Designing a nanobody against a mite gamma-glutamylcyclotransferase

The site on this gamma-glutamylcyclotransferase, from Tetranychidae, poses a problem of mixed chemistry. Greasy side chains lie beside charged and polar ones across helix, strand and loop. A binder must cover the former while leaving the latter with either water or a hydrogen-bond partner. All structures and outcomes here are computed, so each verdict comes from a prediction rather than an assay.

The target sequence: MSQNTIRYFCYGSNLLSDRIHVRLKSATVISNGTLDDYKLTFSGYSKLWKGATANIIPHQGSKVIGVIWSITYKDLEQLNLQEDGYRLIAVNINVDQGEVIECITYVQTNEEIQRGKDILGSQDGIPSTVYKGVIIKGAVEHKLPESYIEMIKTFKAIENVDCELAHLV

The starting binder, a 119-residue nanobody (VHH): EVQLVESGGGLVQPGGSLRLSCAASGRTFSDYVFGWFRQAPGQEREFVALILADNGFTDYSDSAKGRFTISRDNAKNTVYLQMNSLKPEDTGVYFCAAQKNGGRFKFYWGQGTQVTVSS

Backbone model:
């Protein structure tokens, strides 16, 4: 049996199983996890989601909480198609009992961040209601800490967008 | 766009070593994620090793871990696969693949180099 899998830490729309399995049919959960000294933000622009999308930036003292998926190389190819405007980095994710798992994850390029400013103008950094809802639904599905979910709910959202993925929420 | 040319394959006895090279030409080498894949006759292409653009993160298939090492030399625009303790089941065509990190998600593939591990 081939052992062609890699650990992928997600903090955005791929928290929701119904979303990640659209392209990554064989993705399975390894664990919830915490990335220290990063913070969740929104930037860039997605035509699909009609707003800014999730990003993480270095920020001492902050944390990003998400899910570690086991994905195949075939899944990674599909994920790269989904993640236009993002680049891969490696991160160390804290899991239960003090364990650390090295994972790949996505961060937006500087070009994508600027593209978001150019497209969204005064709405820069604001996700759509549908996109934010997908993230929250995924966080609830995996039982991320309630305080973290409440923090996500405080982000402003662009209302009344015509998004093809509205059925996920 | 990037063009990839593999070299260094050949016939080797079990327990031997080979170093594969993947010369990359085209746009900025340092922005690319590289991987090695292999394909035995009648089988699907399988993952062997990955090296990210940032900070040299590497990952390996279970069959490669401990025996193979992927590396990159940005000054020479070359990716390497050092293969030690070769086994007959390592036989196949080895392909270098590249994907621009953060750009459009097209994989660029080399033509492949044959590795044969046989007595």
């Amino acid at each position: 049996m081939s052992q062609n899998t890699i650990r992928y830490f997600c903090y955005g729309s791929n928290l929701l199983s119904d979303r990640i399995h659209v392209r990554l049919k064989s993705a399975t959960v390894i664990s919830n996890g915490t990335l220290d000294d990063y913070k969740l933000t929104f930037s860039g622009y997605s035509k699909l989601w009609k707003g800014a999308t999730a990003n993480i930036i270095p920020h001492q003292g902050s944390k990003v909480i998400g899910v570690i998926w086991s994905i195949t190389y075939k899944d990674l190819e599909q994920l790269n198609l989904q993640e236009d405007g993002y680049r891969l980095i490696a991160v160390n994710i804290n899991v239960d009992q003090g364990e650390v798992i090295e994972c790949i994850t996505y961060v937006q390029t500087n070009e994508e961040i600027q593209r978001g400013k150019d497209i969204l103008g005064s709405q820069d950094g604001i996700p759509s209601t549908v996109y934010k809802g997908v993230i929250i639904k995924g966080a609830v599905e995996h039982k991320l800490p309630e305080s973290y979910i409440e923090m996500i709910k405080t982000f402003k959202a662009i209302e009344n967008v015509d998004c093809e993925l509205a059925h996920l929420v | 766009e990037v063009q990839l040319v593999e070299s260094g394959g050949g016939l080797v006895q079990p327990g031997g070593s080979l170093r594969l090279s993947c010369a990359a030409s085209g746009r900025t080498f340092s922005d690319y994620v590289f991987g090695w894949f292999r394909q035995a006759p009648g089988q699907e292409r399988e993952f062997v090793a990955l090296i990210l653009a940032d900070n040299g993160f590497t990952d390996y298939s279970d069959s490669a871990k401990g025996r193979f090492t992927i590396s990159r030399d940005n000054a020479k625009n070359t990716v390497y696969l050092q293969m030690n303790s070769l086994k007959p089941e390592d036989t196949g065509v080895y392909f270098c693949a590249a994907q621009k990190n953060g750009g459009r998600f097209k994989f660029y593939w080399g033509q492949g180099t044959q590795v044969t591990v046989s007595s």

Numbering runs sequentially along each chain, not by an antibody scheme. At the start, the binder's CDR2 covers the target's strands, with L52 against L88 and I89, F57 against A90, E102 and I104, and D54 in a salt bridge with R87. CDR3 reaches target E77, N80 and the stretch from Y86 to L88, while framework F47 rests on target Y73. Each candidate carries one swap and is compared with the current lead, initially this design.

1. F105S, in CDR3, is predicted to be advantageous. The phenylalanine only grazes target L81, and the serine does the same, so the contacts do not explain the gain. One possibility is that a large, poorly buried ring is a liability where a small polar group can stay in water. This candidate becomes the current lead.

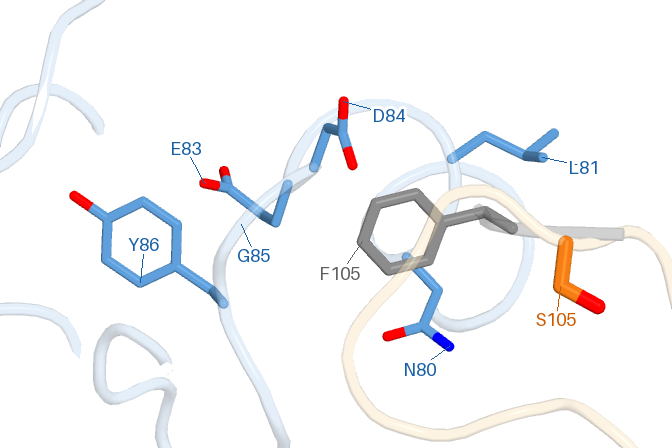
F105S near target N80, L81 and D84, with the old side chain in gray, the new one in orange and the target's residues in blue. Each close-up shows one of several predicted models, with close polar atoms joined by dashes; the text counts only contacts that most of the models share.

2. N55G, in CDR2, is predicted to be tolerated, with no real change. The asparagine brushes target A90, whereas glycine makes no lasting contact. Binder L52 picks up A90, and the salt bridge from binder D54 to target R87 disappears. Either these shifts offset each other or neither matters much. The lead keeps N55.

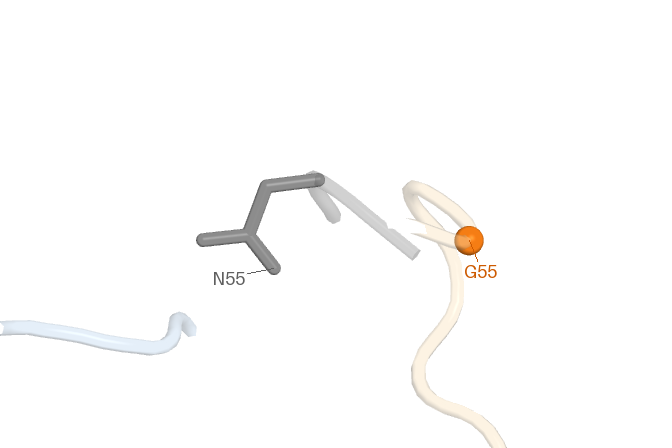
N55G with the old binder laid onto the new pose, where no target residue is close enough to be drawn.

3. For L52Y, also in CDR2, the prediction is severely damaging. Leucine nestles against target L88 and I89, a natural match between aliphatic side chains. With tyrosine the complex can no longer be modelled reliably, so its contacts cannot be read. A longer, rigid ring with a hydroxyl probably does not fit this spot. L52 stays.

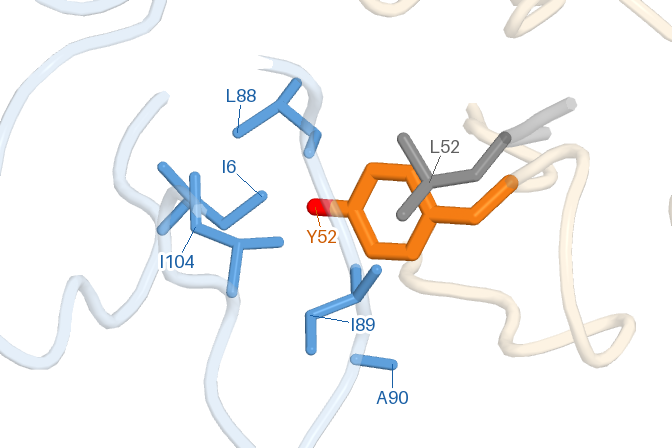
L52Y beside target L88, I89 and A90.

4. F107M, in CDR3, is predicted to be tolerated and makes little difference. Both side chains lie against target E77. Glutamate has a short hydrocarbon stem that either could cover, which suggests that aromaticity is unnecessary here. The swap is not carried forward.

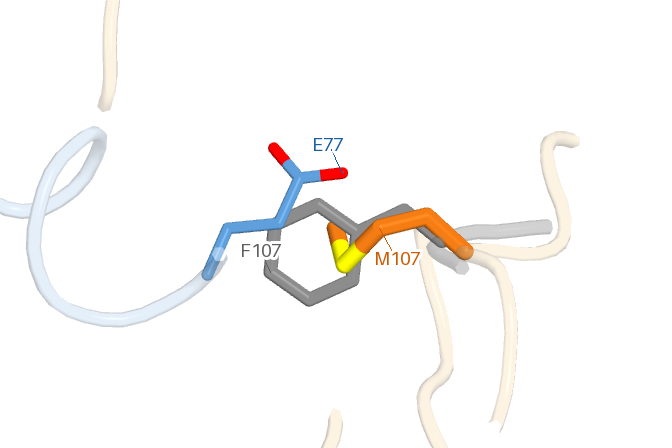
F107M next to target E77.

5. The CDR3 swap N101T is predicted to be tolerated, coming out level with the lead. Asparagine lies against target R87 and L88 and hydrogen-bonds to the L88 backbone. Threonine loses that bond and only skims target Y86, R87 and L88. Around target Y73, binder F37 gains a contact while binder D59 loses a hydrogen bond. The bond to L88 thus appears dispensable, at least with a small polar replacement. The lead is unchanged.

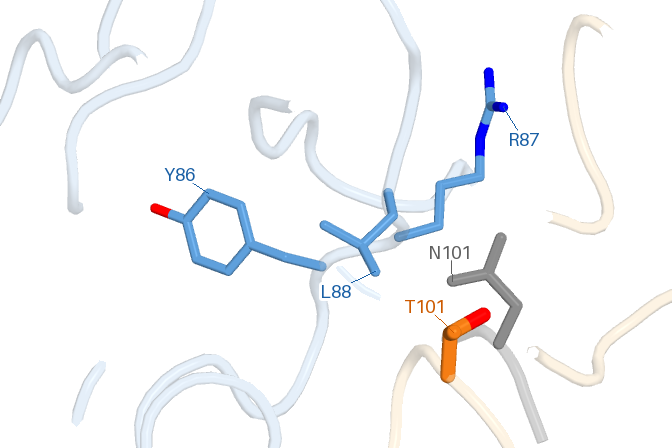
N101T alongside target Y86, R87 and L88.

6. At the same position, N101I is predicted to be damaging. Isoleucine gives up the hydrogen bond to the target L88 backbone but touches more of the target: N80, E83 and Y106 as well as R87 and L88. The pose shifts, with binder N55 and Q99 bonding to the backbones of target A90 and E77, respectively, and binder R104 leaving target D84. More contact need not mean a better fit, and a greasy group may be depriving polar neighbours of water. N101 is retained.

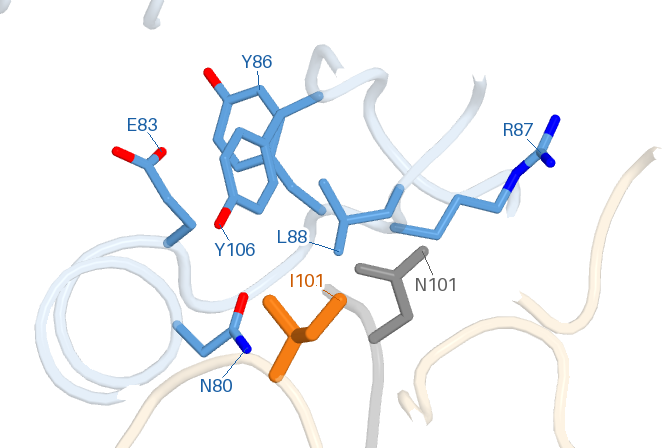
N101I among target N80, E83, R87, L88 and Y106, with the old binder laid onto the new pose.

7. N101D is predicted to be tolerated, neither helping nor hurting. Aspartate has nearly the shape of asparagine and keeps both the contact with target R87 and the hydrogen bond to the L88 backbone, though its charge yields no salt bridge. Elsewhere, binder F37 gains target Y73 as L50 and D59 lose it, D62 meets target Q3, and R104 bonds to the target L81 backbone. Small size and polarity seem to count for more than charge. The lead stands.

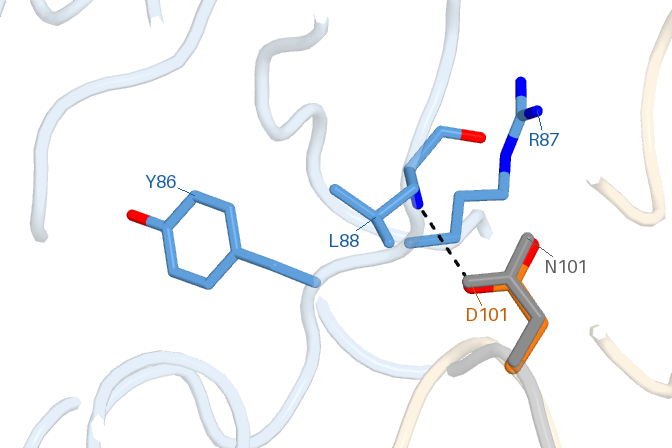
N101D facing target Y86, R87 and L88.

8. Back at position 107, F107Y is predicted to be tolerated, with no appreciable effect. The ring still lies against target E77, and the added hydroxyl finds no hydrogen-bond partner on the target. Together with the methionine result, this suggests that several large side chains serve equally well. The lead keeps phenylalanine.

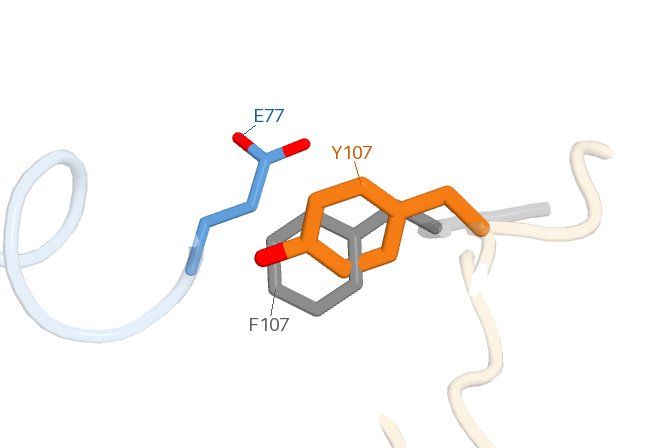
F107Y against target E77.

9. A damaging outcome is predicted for F57L, in CDR2. Phenylalanine spans target A90, E102 and I104, while the leucine candidate gives no trustworthy binding geometry. Since both residues are hydrophobic, the likely loss is the reach and flat face of the ring across the strands. F57 remains.

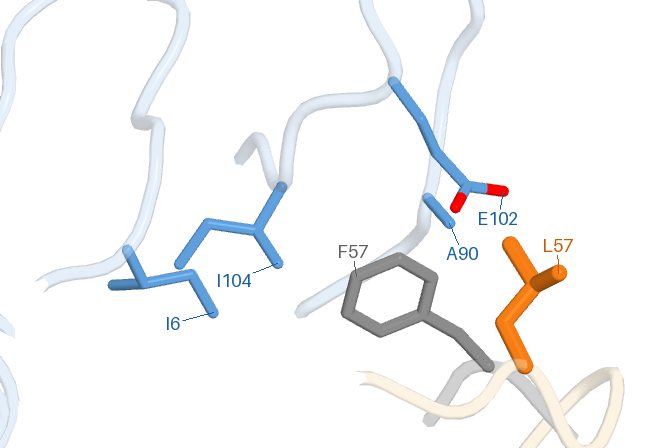
F57L near target A90, E102 and I104.

10. Q99L, in CDR3, is predicted to be strongly advantageous. Glutamine touches target N80 and hydrogen-bonds to it. Leucine forfeits the bond, keeps the contact and also reaches target L76 on the helix. Binder F37, F47 and L52 gain contacts with target Y73, N4 and A90, respectively. Burying leucine against leucine plausibly repays more than a hydrogen bond that competes with water, and may seat the whole binder more closely. The current lead is now F105S/Q99L.

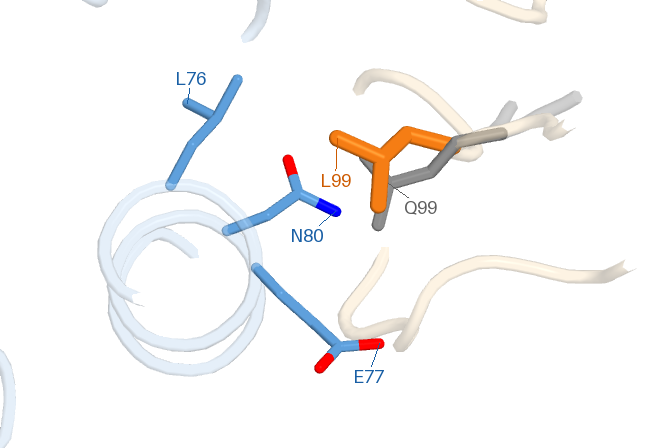
Q99L beside target L76, E77 and N80.

11. On this lead, N101L is predicted to be severely damaging. Asparagine contacts target R87 and bonds to the L88 backbone. Leucine does neither and simply leans on L88, while binder S61 picks up target Q3. Because threonine also lacks the bond without penalty, its loss is unlikely to be the whole cause. As with isoleucine, a bulkier nonpolar group seems ill suited to this polar strand edge. The swap is dropped.

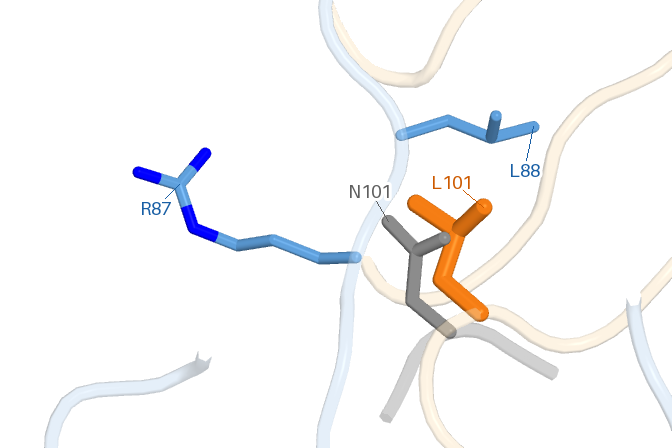
N101L next to target R87 and L88.

12. R104G, in CDR3, is predicted to be advantageous. Arginine rests against target D84, but without a salt bridge. Glycine gives up that contact and forms a backbone-to-backbone hydrogen bond with target N80, and neighbouring binder G103 forms another with target Y86. Removing the side chain probably lets the loop bend and approach closely enough to use its main chain. F105S/Q99L/R104G takes over as the current lead.

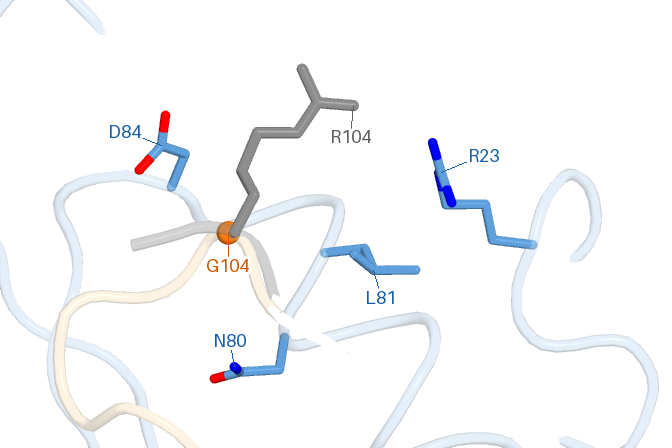
R104G near target N80, L81 and D84.

13. In CDR2, G56S is predicted to be tolerated and essentially neutral. Neither residue holds a persistent contact with the target. The turn apparently has room for a small side chain, but gains nothing from it. The lead retains glycine.

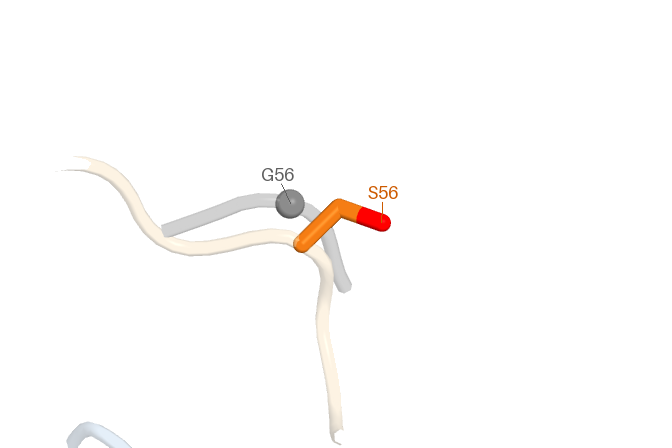
G56S, with no target residue close enough to be drawn.

14. N101L, now made on the lead that carries G104, is predicted to be damaging. The asparagine's contact with target R87 goes, and the link to target L88 now runs from backbone to backbone. Next door, binder G102 loses its main-chain bond to target Y86. The penalty is milder than before, but it appears in both settings, supporting the inference that a bulky hydrophobe unsettles this stretch. N101 stays.

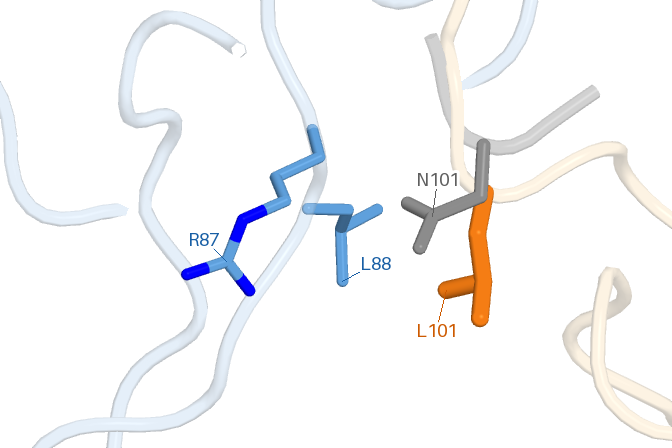
N101L in the G104 background, beside target R87 and L88.

15. The prediction for G102T, in CDR3, is that it is tolerated, with no net shift. Glycine makes main-chain hydrogen bonds with target G85 and Y86. Threonine keeps the G85 bond, loses the Y86 bond and touches target T109, while binder N101 gains a backbone-to-backbone bond with target L88. The loop seems able to trade one bond for another to admit a modest side chain. The lead does not change.

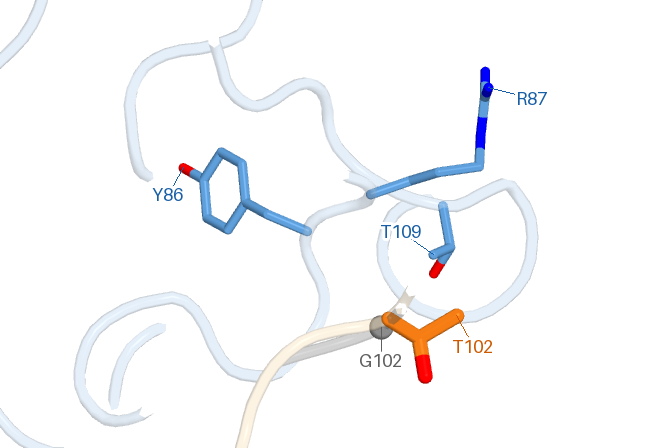
G102T near target Y86, R87 and T109.

16. D54E, in CDR2, is predicted to be tolerated, on a par with the lead. Both acids form a salt bridge with target R87, and the longer glutamate also lies against the arginine. The extra contact may be offset by the cost of ordering a more flexible chain. D54 is kept.

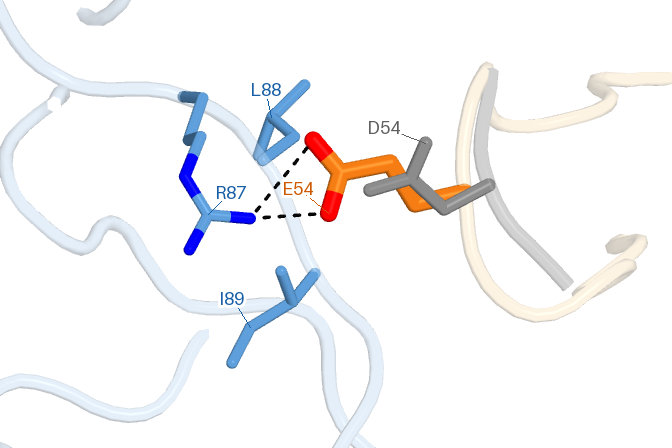
D54E beside target R87, L88 and I89.

17. G102L is predicted to be damaging. Like threonine, leucine keeps the main-chain bond to target G85 and loses that to Y86, but it gains nothing in return, and binder D54 loses its salt bridge with target R87. That bridge also vanishes harmlessly with N55G, so it may not explain the drop alone. More likely, the larger side chain crowds a loop that lies close to the target. The lead keeps G102.

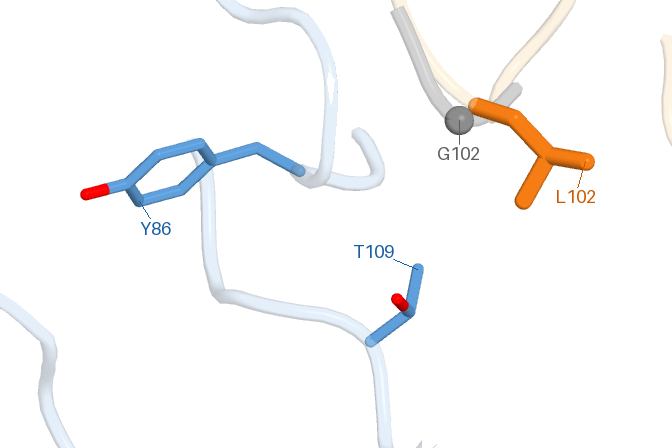
G102L near target Y86 and T109.

The best design overall is F105S/Q99L/R104G, predicted to be far better than the start and modelled with a confident interface. Its sequence: EVQLVESGGGLVQPGGSLRLSCAASGRTFSDYVFGWFRQAPGQEREFVALILADNGFTDYSDSAKGRFTISRDNAKNTVYLQMNSLKPEDTGVYFCAALKNGGGSKFYWGQGTQVTVSS

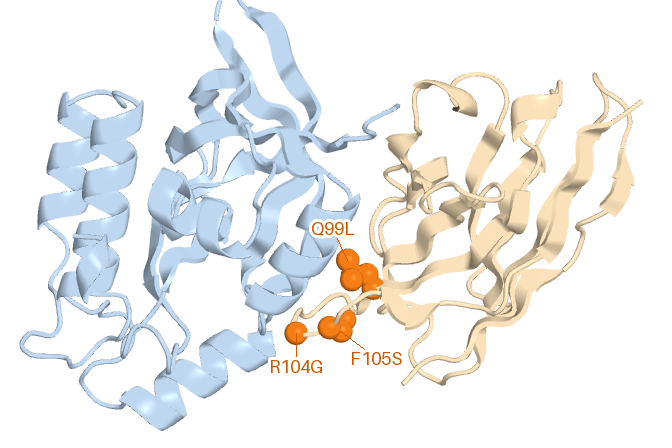
The whole final complex, with the target in pale blue, the binder in pale orange and the side chains that differ from the start as orange spheres.

For this target, the predictions favor well-fitted hydrophobic contacts on both strand and helix. On the strands, that means leucine at binder position 52 against target L88, I89 and A90, and phenylalanine at 57 over target A90, E102 and I104. On the helix, it means leucine at 99 against target L76 and N80. Binder F37, F47, L50 and D59 surround target Y73 in the final model, though none is tested by a swap. Either acid at binder position 54 pairs with target R87, and phenylalanine, tyrosine or methionine at 107 covers target E77.

In the middle of CDR3, the predictions favor small residues that let the backbone do the bonding. Position 101 suits asparagine, aspartate or threonine, and 102 suits glycine or threonine. In the final model, binder G102 and G103 bond to the target's main chain around G85 and Y86, while G104 and S105 bond to target N80, the serine through both backbone and side chain. The choices to avoid, on these predictions, are tyrosine at 52, leucine at 57, leucine or isoleucine at 101, leucine at 102, and a return to the large original side chains at 104 and 105.